Shaping a nanobody against a Bacillus DUF3846 protein

A phenylalanine sits next to a proline in a loop of our target, a DUF3846 domain-containing protein from Bacillus, and several side chains of the starting nanobody gather around it. All structures and binding effects that follow come from computation rather than measurement.

The target, possibly one domain of the protein: MWREQKMQGIDILVKENGSFKWKSNKVTSQDDIYKIVGVTQEHITLPHNIYLVVNDEAEKEPGNINLMMLWDDEPFSHHPVFGPVFLTGVTEAGQFISLTDFQKKWIARHLAHVALKNGMNVLAIDLRNGGAIA

The starting nanobody: EVQLVESGGGLVQAGGSLRLSCAASGFISNNALLTWYRQAPGKEREWVAAILFGIIINYADSVKGRFTISRDNSKNTVYLQMNSLKPEDTAVYYCNVAYVKYGRVLSSYWGQGTQVTVSS

Modelled complex:
Amino acid sequence: MWREQKMQGIDILVKENGSFKWKSNKVTSQDDIYKIVGVTQEHITLPHNIYLVVNDEAEKEPGNINLMMLWDDEPFSHHPVFGPVFLTGVTEAGQFISLTDFQKKWIARHLAHVALKNGMNVLAIDLRNGGAIA
Amino acid sequence: EVQLVESGGGLVQAGGSLRLSCAASGFISNNALLTWYRQAPGKEREWVAAILFGIIINYADSVKGRFTISRDNSKNTVYLQMNSLKPEDTAVYYCNVAYVKYGRVLSSYWGQGTQVTVSS
């Protein structure tokens, strides 16, 4: 599956700092992925076989927050993510595959905005209540 | 390896103010979750205020508008300004430094606590 998807490319959604929009992108190789999130990558597992792929090194020199993850934690539901990121579909074996229309609609329904104490607004993916709408 | 020492507790009349300090023995990185907890006699320990990355702040409903958490990175110190104190704020207050990654606690450090007593 990975090799076949690489030849045709896989559809992902990319977000960079300063944008409140996800950009459709097609990646055909590991080099394309490295250009987005670098070689030291990590992922956050979302419902419906979706991964958020992040640069594991970005928080060391964080800059501005790119994205906020919201899930049920105390004392915080708010988890900042730094650097460019992308959303992708994933197989049970963990291989990246194109996002489906259902997954894209699910993502869109779970977006929110978070206001920071410094006056900035940040886009968030809201997973509170197990990813269900509150 | 990080030792935390709280100070600034004491006896105060209702309506009064106290400022708690939590001094760290070593460097606290910017990505730490800094939390003040309290525990009253016969009750479970509860969080009251937290700050993450110096910019993401949350308060328990019971203290919102009265307490303010802040961080002074140059002094490796976390503060809790407590105003309009009530007898129900009487508790031992604890400082916690935690390093978390995407909801997982990697390490956590606690202070010994400082007593706050609010008389009516």

Nanobody numbering is sequential and follows no antibody scheme. That phenylalanine is target F76, which binder L33, A50, L52, I56 and N58 all touch. Around it the target offers nonpolar residues such as I65, M68 and P80, and acids such as D56 and E59. At each step a script changes the best design so far, called the reference. Changes always name binder residues, and the partners they contact are always the target's.

Step 1 makes L33->I in CDR1, I55->L in CDR2 and Y102->F in CDR3. In the reference, L33 rests on P75 and F76, I55 on I65, and Y102 on I44, V54 and W71. The variant ranks about the same and is set aside. I33 keeps only F76, and F102 lies against I44 and H79, while L55 reaches P62, I65 and L116 and forms a backbone hydrogen bond with K117. Gains and losses from these conservative swaps may simply cancel.

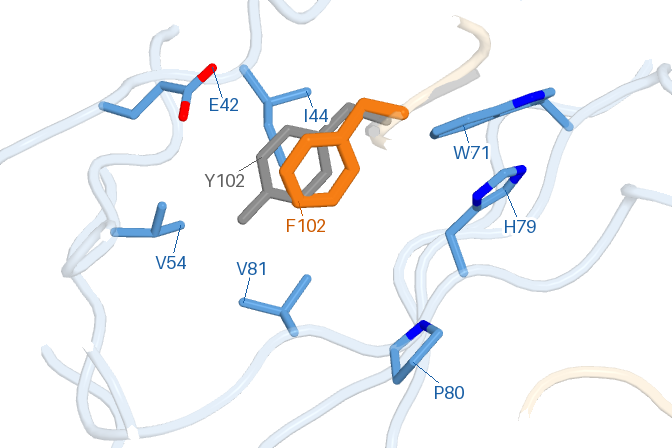
Y102->F near target I44, V54, W71 and H79, with the old side chain gray, the new one orange and target residues blue. These views use one predicted model apiece and draw its polar contacts as dashes; the description keeps to bonds found in a majority of the models.

Step 2 combines L33->N, I57->L and Y102->F. L33 and Y102 have the partners just described, and I57 in CDR2 only grazes F76 and K117. This design ranks worse, with no reliable placement on the target. Since F102 also appears in the neutral first step, suspicion falls on the other changes, especially a polar amide set against P75 and F76.

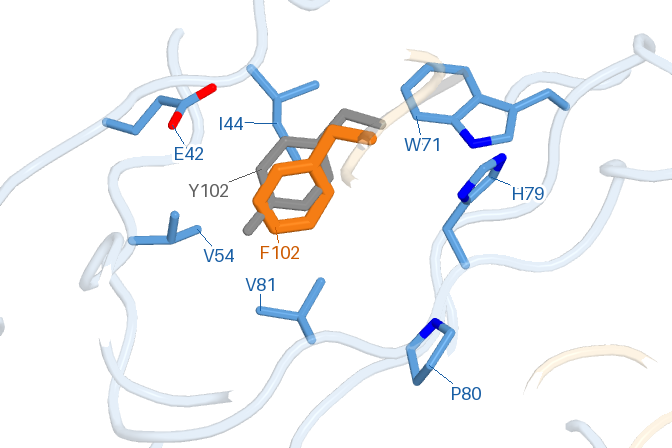
Y102->F beside target I44, V54, W71 and H79.

Step 3 brings A50->S, I56->D and G103->S. In CDR2, A50 contacts P75 and F76, and I56 lies on M68, F76 and P80; G103 in CDR3 brushes W71, D73 and H79. The result ranks worse, and the model finds no convincing complex. Burying an aspartate among nonpolar groups is costly, so D56 on the binder is a plausible cause, though it is not tested alone.

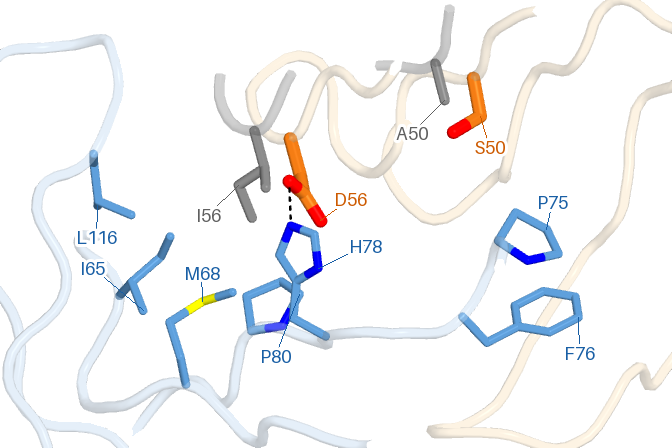
I56->D and A50->S near target M68, P75, F76 and P80.

Step 4 is the single change I55->E, at a residue that leans on I65. It ranks worse, leaving the binding mode uncertain. Here we can assign the loss to one position. Glutamate probably pays to shed its water without replacing the hydrophobic contact.

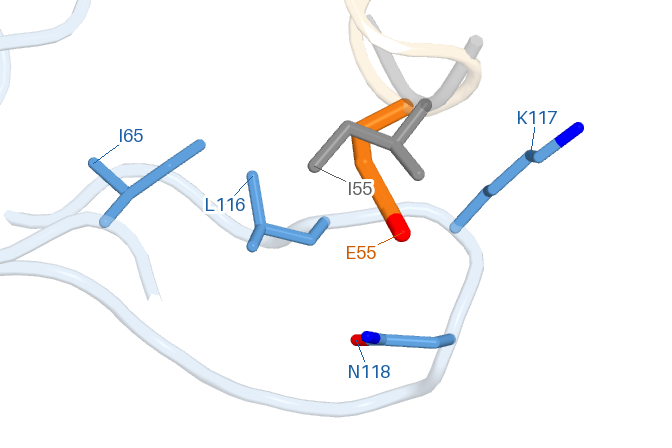
I55->E near target I65, L116, K117 and N118.

Step 5 pairs I56->F with G103->R, replacing the isoleucine on M68, F76 and P80 and the glycine that skims W71, D73 and H79. The pair ranks better and becomes the reference. Binder F56 keeps the old partners and adds I65, while R103 lies against W71 and forms a salt bridge with D73. Arginine suits such a spot, because its long stem can cover an aromatic ring while its tip meets an acid. Either change, or both, may be responsible.

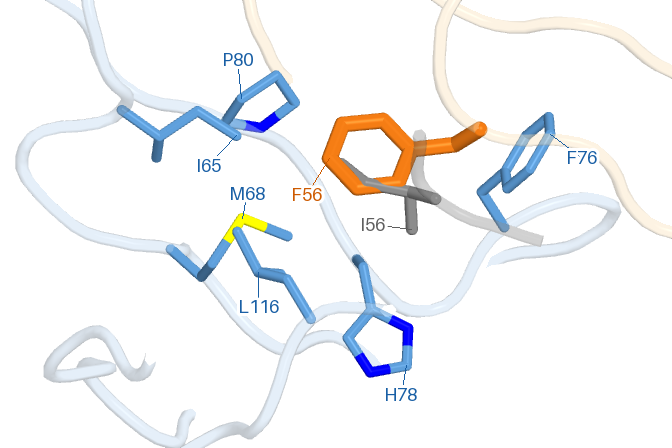
I56->F among target I65, M68, F76 and P80.

Step 6 makes L33->K, N58->L and Y102->F. L33 now touches F76; N58 in CDR2 touches F76 and hydrogen-bonds to the P75 backbone; Y102 contacts I44, V54, W71 and H79. Together they rank worse. K33 and L58 both still meet F76, but the hydrogen bond is gone, and F102 trades V54 for M69. The lost bond and a charge beside a nonpolar ring are both reasonable explanations.

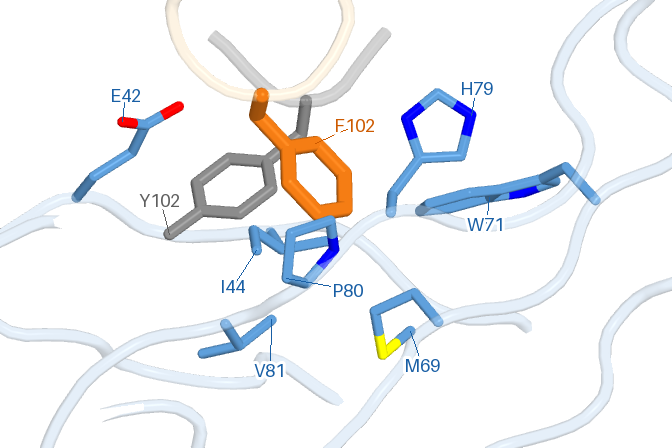
Y102->F among target I44, M69, W71 and H79.

Step 7 tries T35->S, K101->R and R103->M. T35 in CDR1 is in faint contact with P75. K101 in CDR3 forms salt bridges with target D56 and E59 and a hydrogen bond to the D56 backbone, and R103 holds W71 and D73. The variant ranks far worse and has no dependable pose. Methionine cannot pair with D73, which may matter, but the other changes could contribute.

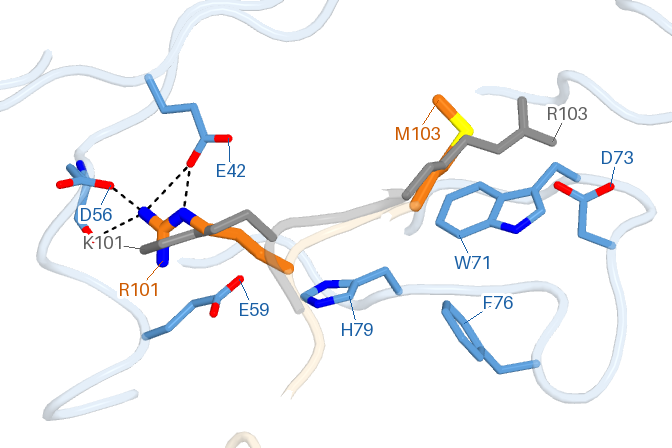
K101->R and R103->M near target D56, E59, W71 and D73.

Step 8 makes N31->L in CDR1 along with K101->R. N31 hydrogen-bonds to E59, and K101 bridges the same acids as before. The ranking is essentially unchanged, so the reference stays. L31 rests against E59, and R101 preserves the lysine's polar contacts while also touching E42. Either positive side chain seems acceptable here, which points toward T35->S or R103->M as the trouble in step 7.

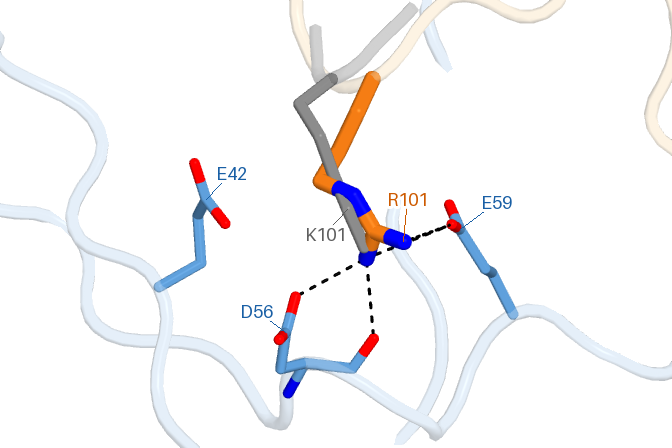
K101->R beside target E42, D56 and E59.

Step 9 combines F53->L, F56->I and Y99->R. In CDR2, F53 contacts E59, H79, P80 and F82, and F56 contacts I65, M68, F76 and P80; Y99 in CDR3 has no lasting partner. This design ranks better and takes over as the reference. L53 settles on I65 and P80, and I56 on M68, F76, H78 and L116. R99 adds a salt bridge with E59, and binder I55 gains N118 and a backbone hydrogen bond with K117. The new charge pair is an attractive explanation, although smaller side chains may also let CDR2 sit more comfortably. Evidently position 56 need not be aromatic.

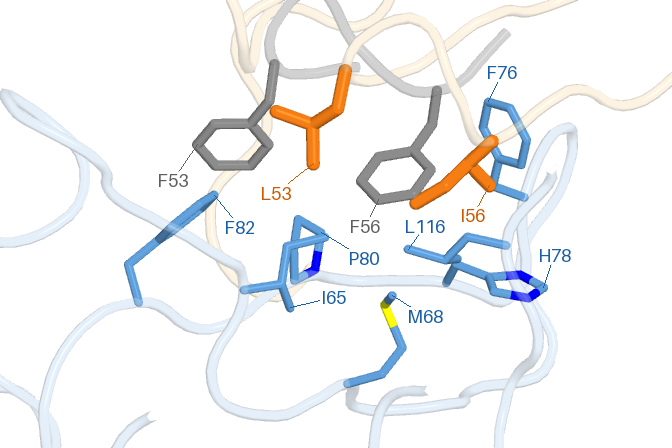
F56->I and F53->L near target I65, M68, F76, H78 and P80.

Step 10 changes only N58->R, at the asparagine that touches F76 and bonds to the P75 backbone. It ranks better and is carried forward. R58 forms a salt bridge with E74, hydrogen-bonds to S77 and lies along H78. Like the leucine of step 6, it gives up the backbone bond, but it supplies new polar interactions, which probably explains the gain in predicted binding.

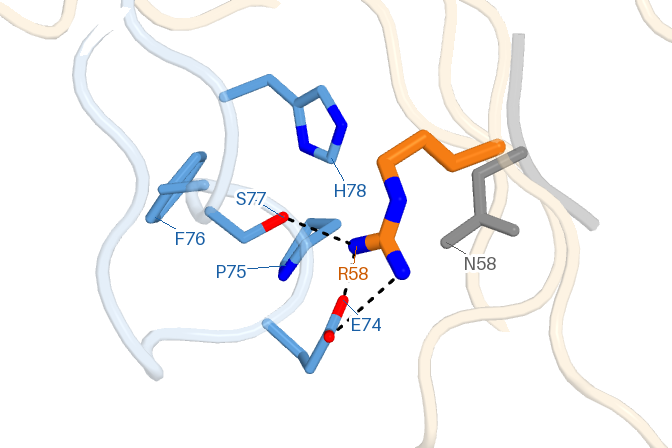
N58->R beside the target stretch from E74 to H78.

Step 11 is S107->E, at a CDR3 position with no stable target contact. The design ranks worse. E107 finds no partner either, so the contacts do not explain the result. Long-range repulsion from the target's acids is one possibility.

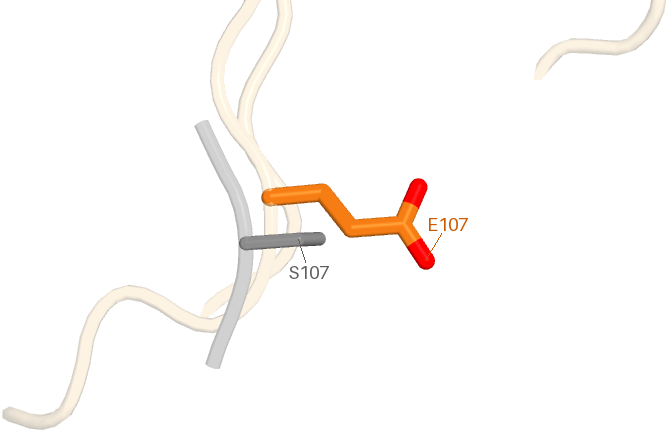
S107->E, with no target residue close enough to be drawn.

Step 12 makes N31->I, I55->W and V105->M. By now N31 only just reaches E59, I55 rests on L116 and N118 with its backbone bonded to K117, and V105 in CDR3 has no regular partner. The combination ranks worse. I31 meets E59 and M105 stays unengaged. W55 contacts I65 and L116 but loses the K117 bond, and the bridge from binder R58 to E74 disappears too. The bulky ring may be displacing CDR2.

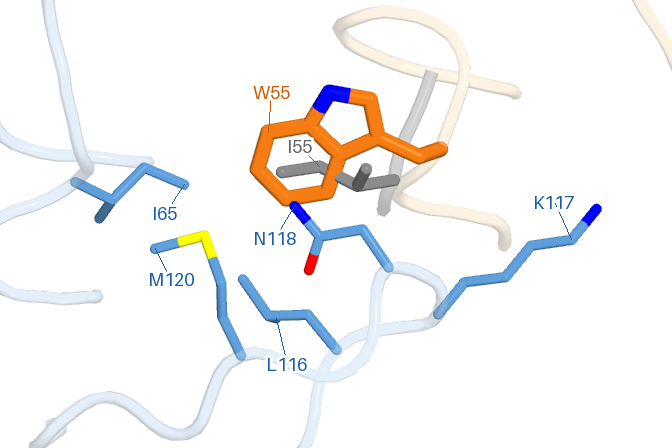
I55->W near target I65, L116, K117 and N118.

Step 13 brings N30->R, N31->I and Y102->W. N30 in CDR1 has no consistent contact, N31 grazes E59, and Y102 lies on E42, I44, V54 and V81. This variant ranks better, giving a new reference. R30 just brushes P62, and I31 rests on E59 and F82. W102 keeps the tyrosine's partners, adds W71 and H79, and makes a backbone hydrogen bond with H79. The larger ring probably fills this mostly nonpolar patch more fully, though the changes share the credit. The return of I31 also makes it a less likely culprit in step 12.

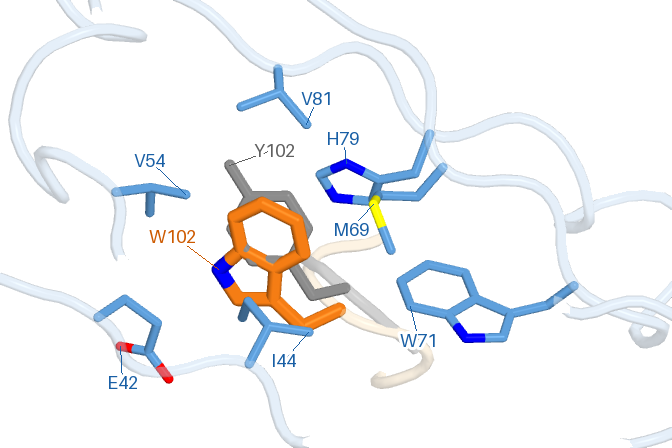
Y102->W among target I44, V54, W71, H79 and V81.

Step 14 tries I55->F, V100->A and K101->E. I55 holds L116, K117 and N118, V100 in CDR3 touches F76, and K101 pairs with target D56 and E59. The design ranks far worse, and no trustworthy complex emerges. Glutamate at 101 would face acids that used to attract the lysine, making repulsion a likely cause. A ring at 55 and a shorter side chain at 100 may add to it.

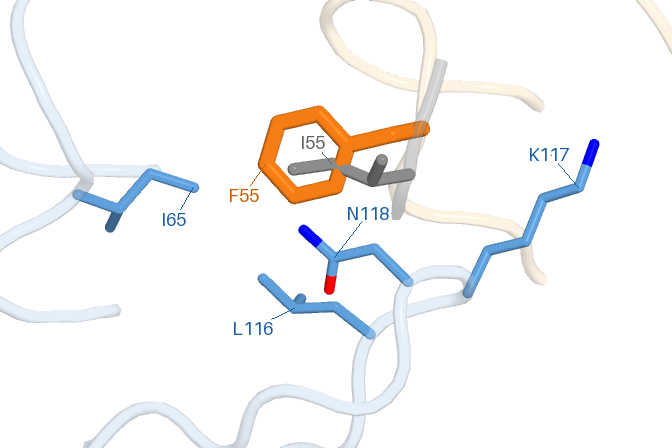
I55->F, laid onto the reference's pose, near target I65, L116, K117 and N118.

Step 15 pairs L52->N with I55->D. L52 in CDR2 sits on P80, and I55 again holds L116, K117 and N118. This pair ranks far worse. N52 hydrogen-bonds to the H78 backbone and D55 forms a salt bridge with K117, but the earlier contacts of both positions are lost, and binder L53 and I56 also leave P80. The new polar bonds apparently cannot pay for the lost hydrophobic packing.

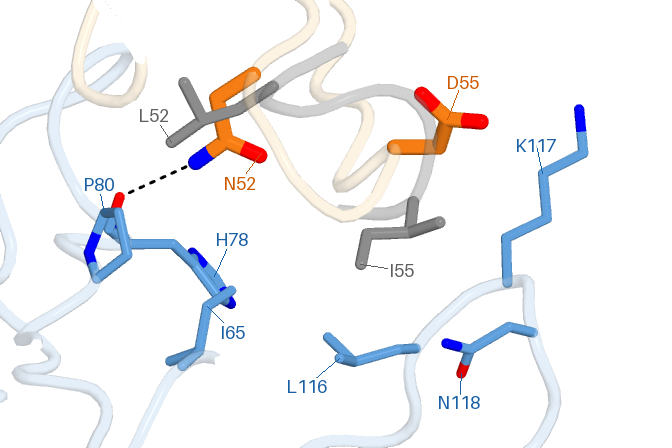
I55->D and L52->N near target H78, P80, L116 and K117.

The best design overall is the one from step 13, which ranks far better than the start and has a confidently predicted interface. It carries N30->R, N31->I, F53->L, N58->R, Y99->R, Y102->W and G103->R, with position 56 back at isoleucine.

Its sequence: EVQLVESGGGLVQAGGSLRLSCAASGFISRIALLTWYRQAPGKEREWVAAILLGIIIRYADSVKGRFTISRDNSKNTVYLQMNSLKPEDTAVYYCNVARVKWRRVLSSYWGQGTQVTVSS

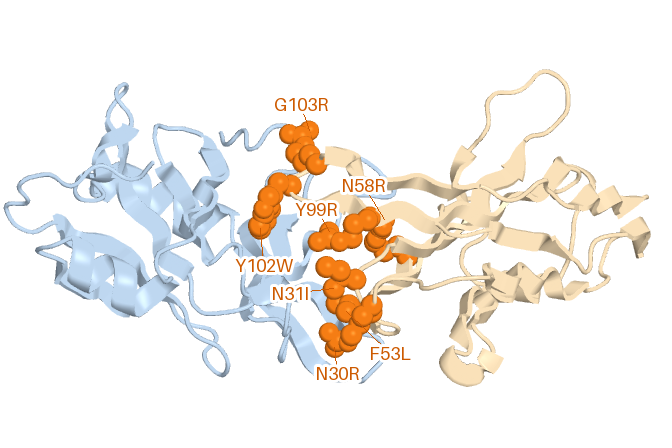
The whole final complex, with the target pale blue, the binder pale orange and side chains that differ from the start as orange spheres.

For this target, the predictions favor a nonpolar center with positive charges around it. Binder L33 and V100 cover F76, and aliphatic side chains at 52, 53, 55 and 56 cover P80, I65, M68 and L116. A large aromatic at 102 suits the patch formed by I44, V54, W71 and H79. On the polar side, binder R58 meets E74, R99 meets E59, K101 meets D56 and E59, and R103 meets D73.

The predictions disfavor polar or charged residues at binder positions 33, 52, 55 and 56, large rings at 55, acids at 101 or 107, and loss of the charge at 103. Only the benefit of R58 and the penalties for E55 and E107 rest on single changes; the other preferences are inferred from changes made together.